Engineer: The target is a bacterial DUF541 domain-containing protein, possibly just one domain of it. Its sequence is: MSKYIPILLFTLSLFVTKACYPVSHVIIGDKKTPINYADVKVYTDYPDNYEKIAIIESSSDLAYKDFSIELTHQEKTNKALERLKKEAALLGANGVVIQNISTNIKQHFSYNENGASSRHEKQKELNAIAIFVK

The starting design is a 69-residue minibinder: DVEEIIEIAKKKGSPKLAAKYYREMIKKGGEDALEEIIKQIREIDEKADKNGDDDTEFFAMQVLILLQQ

Structure prediction before any mutation:
């Protein structure tokens, strides 16, 4: 009688799916046909006529193992913005309204015989609303 | 001068106001003025990032977005 095995597998899958996500969204409106992300316009405030599609969070995080490259501040911001536009385009949004930028600090610890060391890595996170401008 | 415009517009919460003033400077100074203004705003953004000033960093990013449109 192992009723905990399904719960454990579900819980583990949630952790696995969260560990490597440089972008996420919550649908709050109707998705549209995907478009080219180069056609997604970035807004600093809401335009006159639009529909909301989703809340999107994007990150500069290099989840795919290119630790030999350190991005400048501008490159991190551009990476997060590129990811934001790509996610919006997949949802059929032709615009994003930028809400916030924040810094997430990751610590990397290592141990050896002589003690512990740590390294800080700064990542940029963008929060935006994906919209469809009529 | 660039820093002063950012500070004034930030107090009013209006990145569009900053973009308006910078566009006027660009109109007078041409493409060379545009490059210099963008460079200085990026330096303000980078300094704000180093200092943990998220509000100024976000504001500078919004102004850069507006100027490139």
């Amino acid at each position: 009688m192992s009723k905990y095995i399904p719960i454990l597998l579900f819980t583990l899958s949630l952790f696995v799916t969260k560990a490597c996500y440089p972008v996420s969204h919550v649908i709050i409106g109707d998705k549209k046909t995907p478009i080219n992300y180069a056609d997604v316009k970035v807004y600093t405030d809401y335009p006159d006529n639009y529909e909301k599609i989703a809340i999107i969070e994007s990150s500069s995080d290099l989840a795919y193992k290119d630790f030999s490259i350190e991005l400048t501040h501008q490159e991190k911001t551009n990476k997060a913005l590129e990811r934001l536009k790509k996610e919006a385009a997949l949802l059929g949004a032709n615009g994003v309204v930028i809400q916030n930028i924040s810094t997430n600090i990751k610590q990397h610890f290592s141990y050896n015989e002589n003690g512990a060391s740590s390294r800080h890595e700064k990542q940029k996170e963008l929060n935006a609303i994906a919209i469809f401008v009529k | 001068d660039v820093e002063e415009i950012i500070e004034i517009a930030k107090k009013k919460g209006s990145p569009k106001l900053a973009a308006k003033y910078y566009r006027e400077m660009i109109k007078k100074g041409g493409e060379d003025a545009l490059e210099e203004i963008i460079k200085q705003i990026r330096e303000i953004d980078e300094k704000a990032d180093k200092n943990g000033d998220d509000d100024t960093e976000f504001f500078a990013m919004q102004v850069l977005i507006l100027l490139q449109q």

Where does it sit?

Analyst: Against the target's helical residues His73, Gln74 and Thr77, neighboring strands carrying Val42, Ile98 to Ile101 and Lys124, and a loop with Thr44 and Asp45. The binder mainly uses helices 3 and 4. All structures and outcomes here are computed predictions, plausible but untested by experiment.

Engineer: How does the first trial, E57R/F58W in helix 4, fare?

Analyst: It is far inferior to the start by the score. The binder's Glu57 hydrogen-bonds to target His73 and forms a salt bridge with Lys124, while Phe58 lies along the strand from Ile98 to Ile101. The variant has no reliable placement. Arginine may repel the lysine, or tryptophan may crowd the strand.

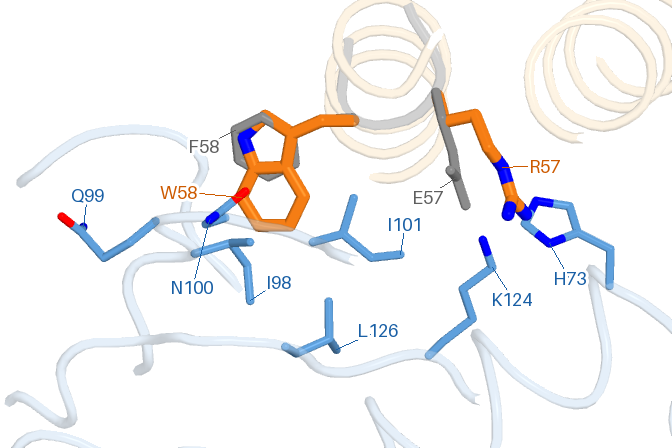
E57R/F58W overlaid on the earlier pose near target His73, Ile101 and Lys124, with old side chains gray, new ones orange and target residues blue. Dashes in these pictures mark polar contacts in a single prediction; the text follows the consensus of the predictions, so the two can differ.

Engineer: What about D45S in helix 3?

Analyst: The calculation favors it, making it the best design so far. The binder's Asp45 hydrogen-bonds to target His73, which serine only grazes. Binder Glu46 now rests against that histidine, while Asp49 loses a backbone hydrogen bond to target Lys122. Perhaps the smaller, neutral side chain lets the helix settle more comfortably.

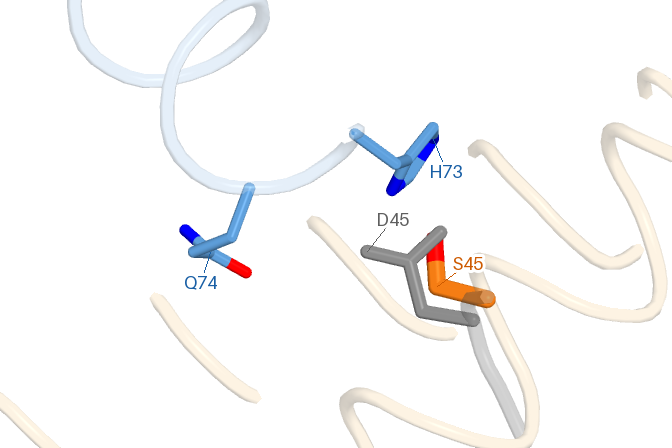
D45S beside target His73 and Gln74.

Engineer: Keeping Ser45, what does I65E/L66F do?

Analyst: It is strongly disfavored. The binder's Ile65 and Leu66 cover target Val42 and Thr44, and their replacements leave the docking uncertain. Burying a charge against valine is probably costly, though the phenyl ring could also fit badly.

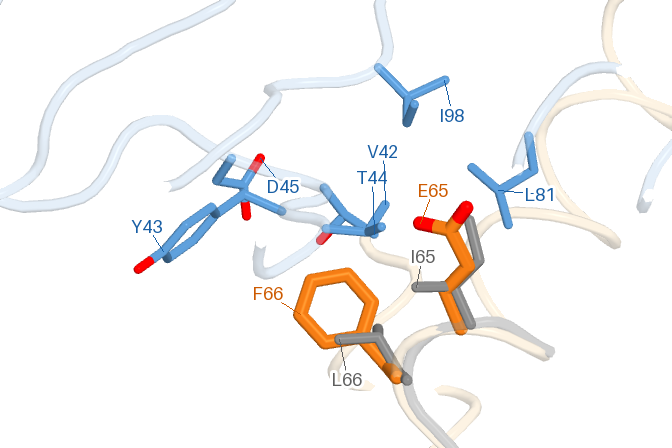
I65E/L66F overlaid on the earlier pose near target Val42, Thr44 and Leu81.

Engineer: And D54Y/Q62S, both in helix 4?

Analyst: By the score, far inferior. The binder's Asp54 only brushes target Ile101, and Gln62 leans on Thr44. No dependable complex emerges with the pair. Tyrosine adds considerable bulk and serine may fall short of the threonine, but their effects cannot be separated.

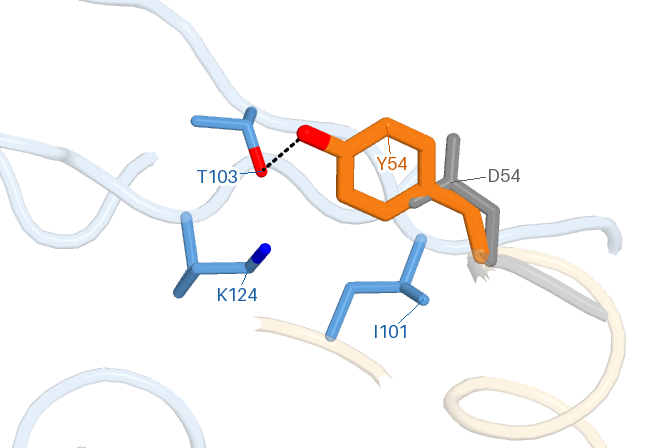
D54Y near target Ile101, Thr103 and Lys124.

Engineer: How does E57L/F58Y compare?

Analyst: The calculation disfavors it heavily. Leucine cannot reproduce the polar bonds from binder Glu57 to target His73 and Lys124, and tyrosine brings a hydroxyl toward the strand around Ile98. Either might explain why the binder finds no convincing position.

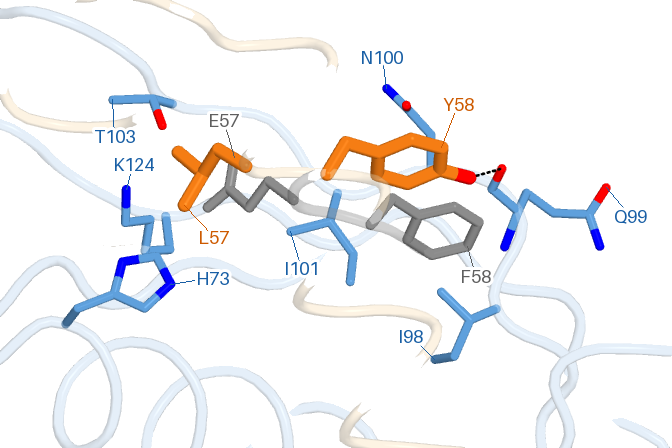
E57L/F58Y with target His73, Ile98, Ile101 and Lys124.

Engineer: What happens with K16R/E57W?

Analyst: That pair is also far inferior by the score, and its placement is unresolved. The binder's Lys16, in helix 2, pairs with the target's Asp45, which arginine could in principle do too. Tryptophan is the likelier problem, since it removes the charge facing target Lys124 and needs more room.

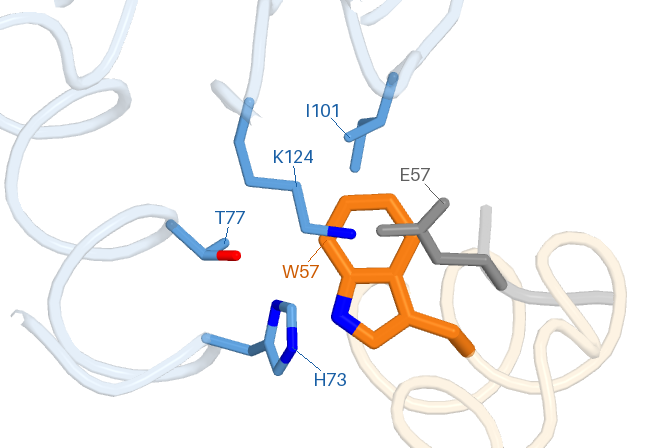
E57W among target His73, Thr77, Ile101 and Lys124.

Engineer: And E57N/Q62S?

Analyst: Strongly disfavored, with no trustworthy binding geometry. Asparagine is polar but shorter than binder Glu57 and cannot form its salt bridge, while serine shortens the side chain facing target Thr44. The results suggest that glutamate matters, although it is never changed alone.

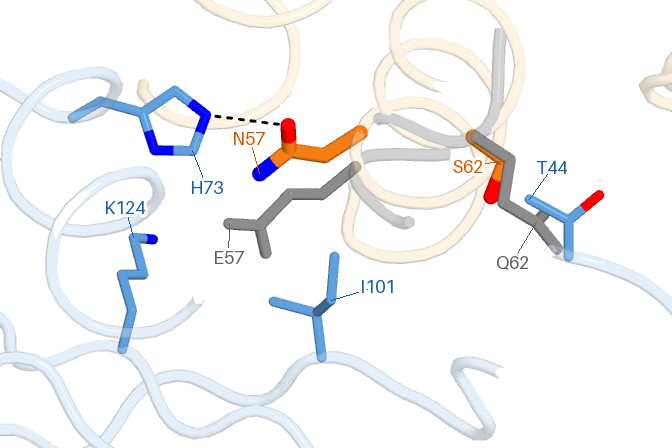
E57N/Q62S near target Thr44, His73 and Lys124.

Engineer: What does D54Q/Q69N give?

Analyst: It is about level by the score, so the D45S design stays. Binder Gln54 skims target Ile101 and Ser102, much as aspartate skims Ile101. In the terminal loop, Asn69 keeps glutamine's hydrogen bond to the target's Val42 backbone, so either amide seems able to reach. Binder Met61 and Ile65 add packing on Ile101 and Thr44, respectively, without evident benefit.

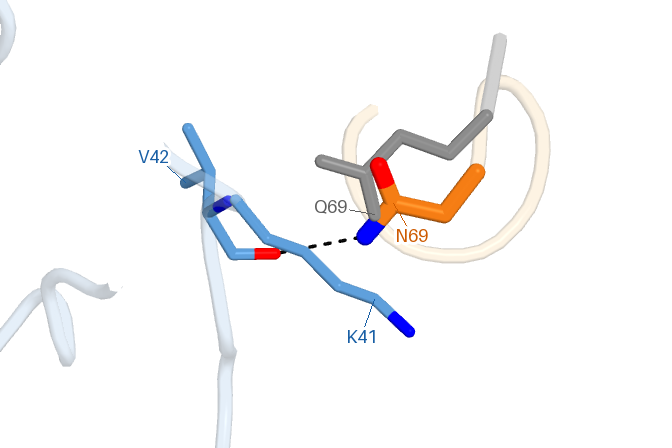
Q69N beside target Lys41 and Val42.

Engineer: How about L66M alone?

Analyst: The calculation disfavors it. Methionine touches target Thr44 as leucine does, and binder Met61 and Ile65 even add contacts, so the contacts do not explain the decline. Possibly the branched, less flexible leucine fits better.

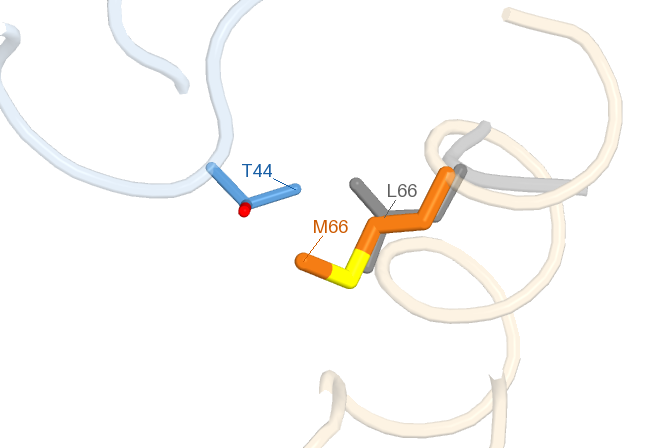
L66M next to target Thr44.

Engineer: Where does D49R/L66Q land?

Analyst: It is far inferior by the score. In helix 3, binder Asp49 lies against target His73 and forms salt bridges with Lys122 and Lys124. Arginine would put positive charge beside those lysines, while glutamine makes the side chain facing Thr44 polar. Both could contribute to the lack of a credible pose.

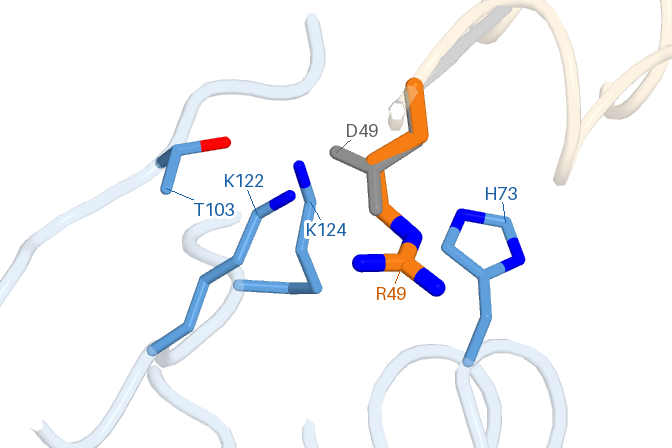
D49R overlaid on the earlier pose near target His73, Lys122 and Lys124.

Engineer: What about E46K/Q69N?

Analyst: This combination is disfavored. Binder Glu46 rests on target His73, whereas lysine hardly reaches it. Asn69 still bonds to the Val42 backbone. Because Q69N is tolerated alongside D54Q, suspicion falls on the lysine, which adds positive charge near a lysine-bearing part of the target.

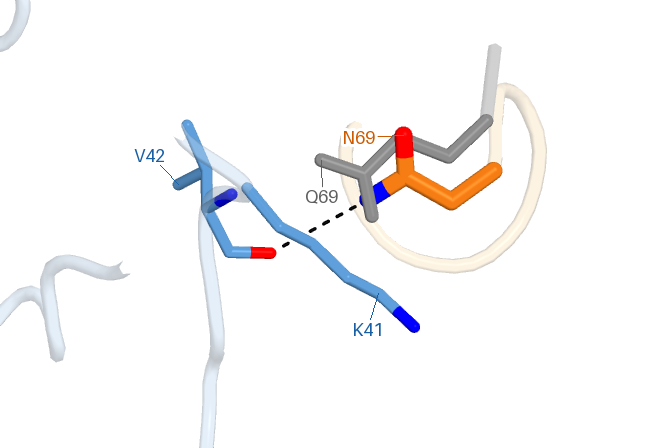
Q69N with target Lys41 and Val42.

Engineer: And Q62T/Q69R?

Analyst: The score rates it far inferior, and the complex is poorly defined. Threonine is shorter than the binder's Gln62, which meets target Thr44, and its branching suits helices less well. Arginine replaces the amide bonded to Val42 and might be repelled by neighboring Lys41.

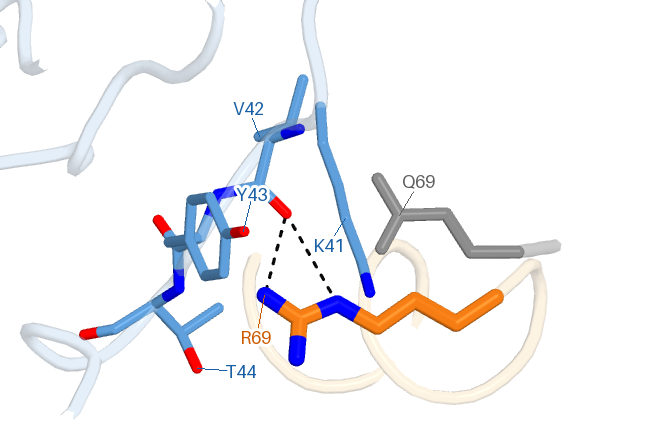
Q69R near target Lys41, Val42 and Thr44.

Engineer: How does E46I/I65L do?

Analyst: It is heavily disfavored by the calculation. Yet binder Ile46 still contacts target His73, Leu65 still contacts Val42, and binder Arg42 gains a hydrogen bond to Gln74. The contacts leave this result unexplained. The lost charge or the altered side-chain shapes may matter.

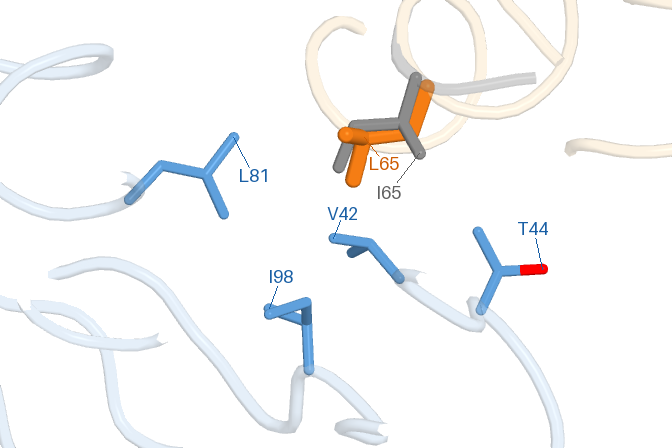
I65L among target Val42, Thr44, Leu81 and Ile98.

Engineer: What comes of D49N/F58L?

Analyst: It is far inferior by the score, with no settled docking. Asparagine keeps the size of binder Asp49 but lacks the charge for target Lys122 and Lys124. Leucine offers the strand around Ile98 less surface than phenylalanine. This trial alone cannot tell which matters.

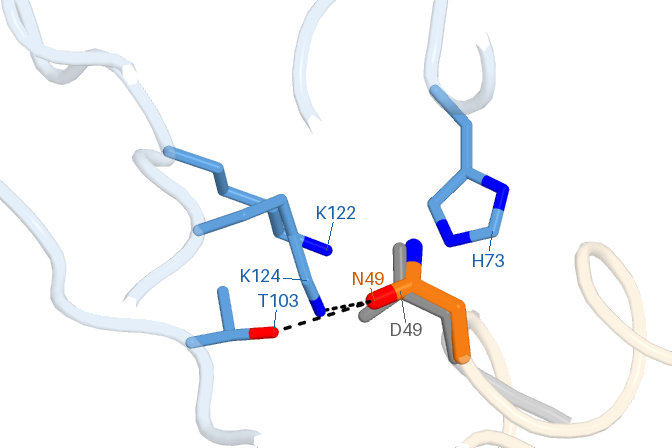
D49N near target His73, Lys122 and Lys124.

Engineer: And D54E/F58L?

Analyst: The calculation favors it, and it becomes the best design so far. The longer binder Glu54 reaches target Ser102. Leu58 sits on the hydrophobic Ile98 and Ile101, giving up phenylalanine's contacts with Gln99 and Asn100. Elsewhere, binder Pro15 meets target Thr44, Ile65 meets Leu81, and Gln69 meets Lys41, suggesting a closer overall fit. Neither mutation earns the credit alone, but leucine is evidently acceptable here, which points to D49N as the previous trial's problem.

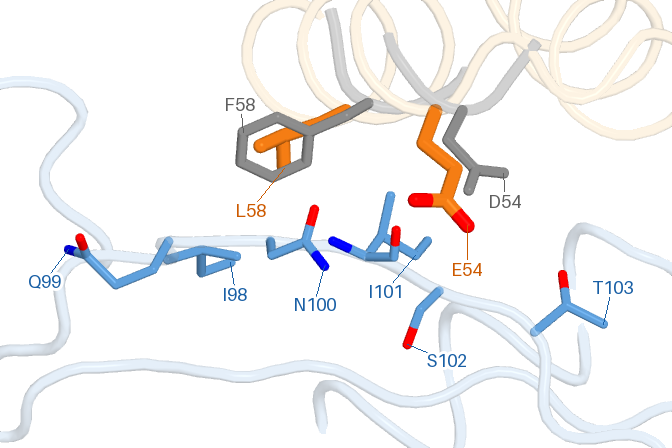
D54E/F58L along the target strand from Ile98 to Thr103.

Engineer: With Ser45, Glu54 and Leu58 carried forward, what does S45L/Q69V do?

Analyst: By the score it is far inferior, and the binder's position becomes doubtful. Leucine adds bulk where binder Ser45 just grazes target His73. Valine has no side-chain amide to stand in for Gln69 at the target's Val42 backbone. Crowding or a lost hydrogen bond could be responsible.

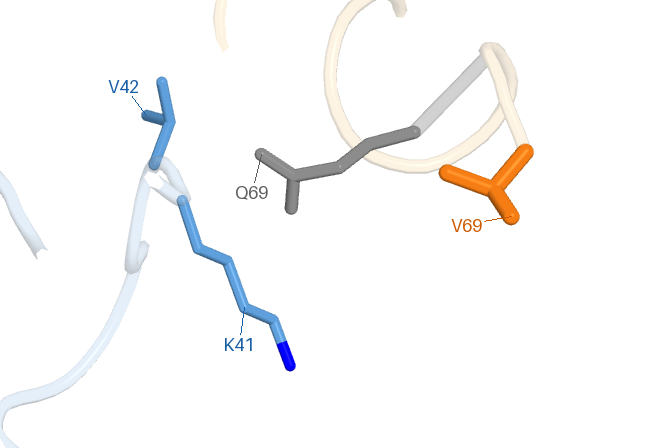
Q69V overlaid on the earlier pose beside target Lys41 and Val42.

Engineer: What about E54L/L66Y?

Analyst: The calculation strongly disfavors it and yields no firm arrangement. Leucine removes the polar group from binder Glu54, which lies against target Ser102. Tyrosine puts a large ring where Leu66 meets Thr44. Both may be poor matches for these small hydroxyl-bearing residues.

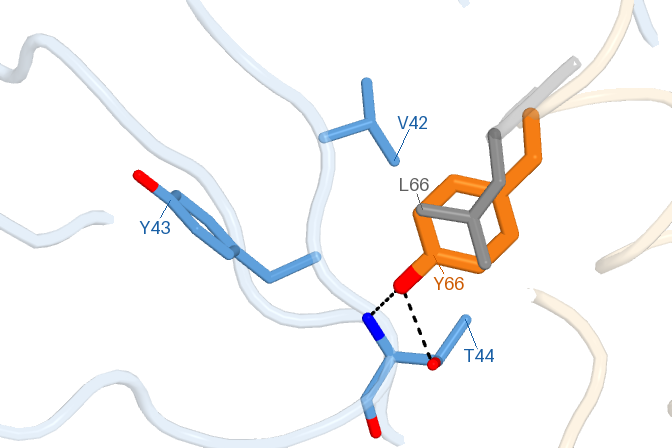
L66Y near target Val42, Tyr43 and Thr44.

Engineer: How does M61V fare, midway along helix 4?

Analyst: It is inferior by the score. Binder Met61 spans target Thr77 and Leu126, but valine reaches only Thr77. Although binder Leu58 picks up Asn100, that apparently does not compensate. This hollow between the target's helix and strands seems to need a long hydrophobic side chain.

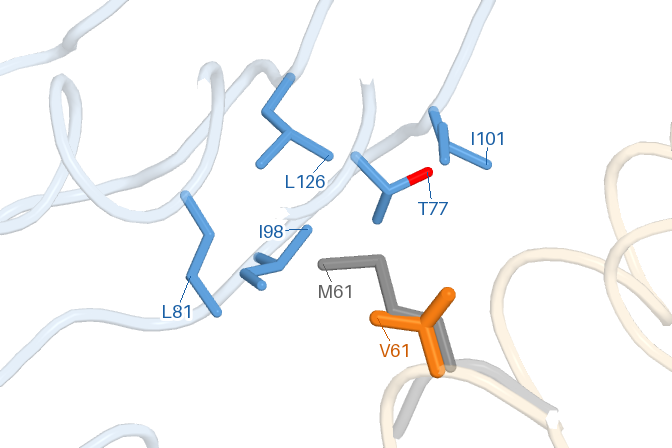
M61V among target Thr77, Ile98 and Leu126.

Engineer: And R42Q/L64S?

Analyst: That pair is favored by the calculation and is kept. In helix 3, binder Gln42 lies against target Gln74 as arginine does. Neither leucine nor serine at binder position 64 holds a lasting target contact, and Gln69 loses its packing on Lys41. The contacts do not account for the gain. Shedding positive charge or a spare hydrophobic side chain might help.

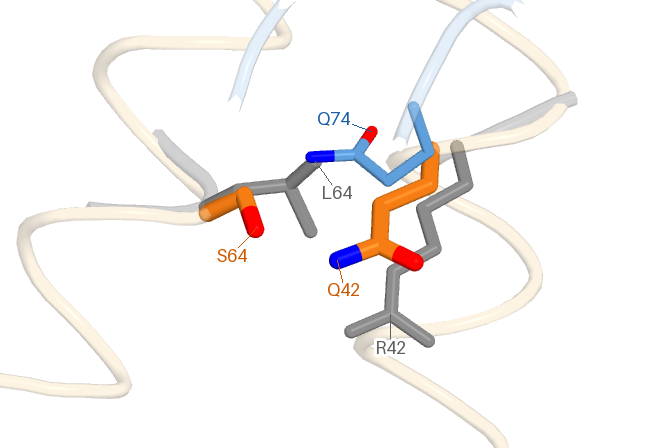
R42Q/L64S with target Gln74.

Engineer: Which design is best overall?

Analyst: The one carrying R42Q/D45S/D54E/F58L/L64S. It is far superior to the start by the score, and its interface is predicted with confidence. Its sequence is: DVEEIIEIAKKKGSPKLAAKYYREMIKKGGEDALEEIIKQIQEISEKADKNGDEDTELFAMQVSILLQQ

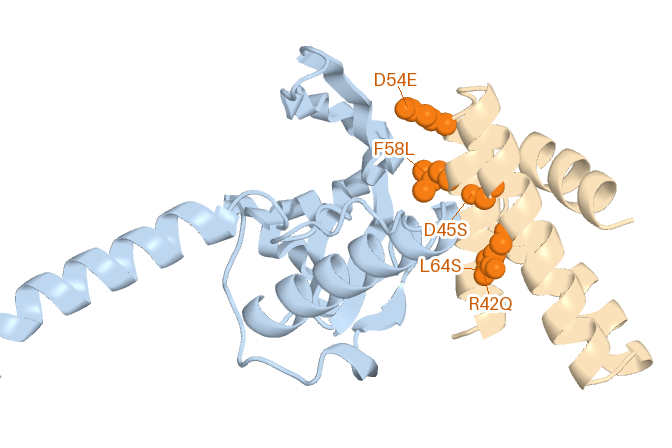
The final complex, with the target pale blue, the binder pale orange and side chains that differ from the start as orange spheres.

Engineer: So what does this target want from a binder?

Analyst: The predictions favor acidic binder residues around target His73 and Lys124. Asp49 and Glu57 meet both, and Glu46 rests on the histidine. Beside them runs a hydrophobic stripe on helix 4: Leu58 on target Ile98 and Ile101, the long Met61 on Thr77, Ile98 and Leu126, Ile65 on Val42 and Leu81, and Leu66 on Thr44.

At the edges, they favor a small serine at binder position 45, Glu54 against target Ser102, Gln62 against Thr44, Lys16 paired with target Asp45, and an amide at 69 for the Val42 backbone. The best design also has neutral, polar residues at 42 and 64.

The calculations argue against losing the acids at binder positions 46, 49 and 57, shortening 61 or 62, replacing Ile65 or Leu66, and adding large aromatic rings along helix 4. Only the warnings about Met61 and Leu66 have support from single mutations, so the rest are less certain.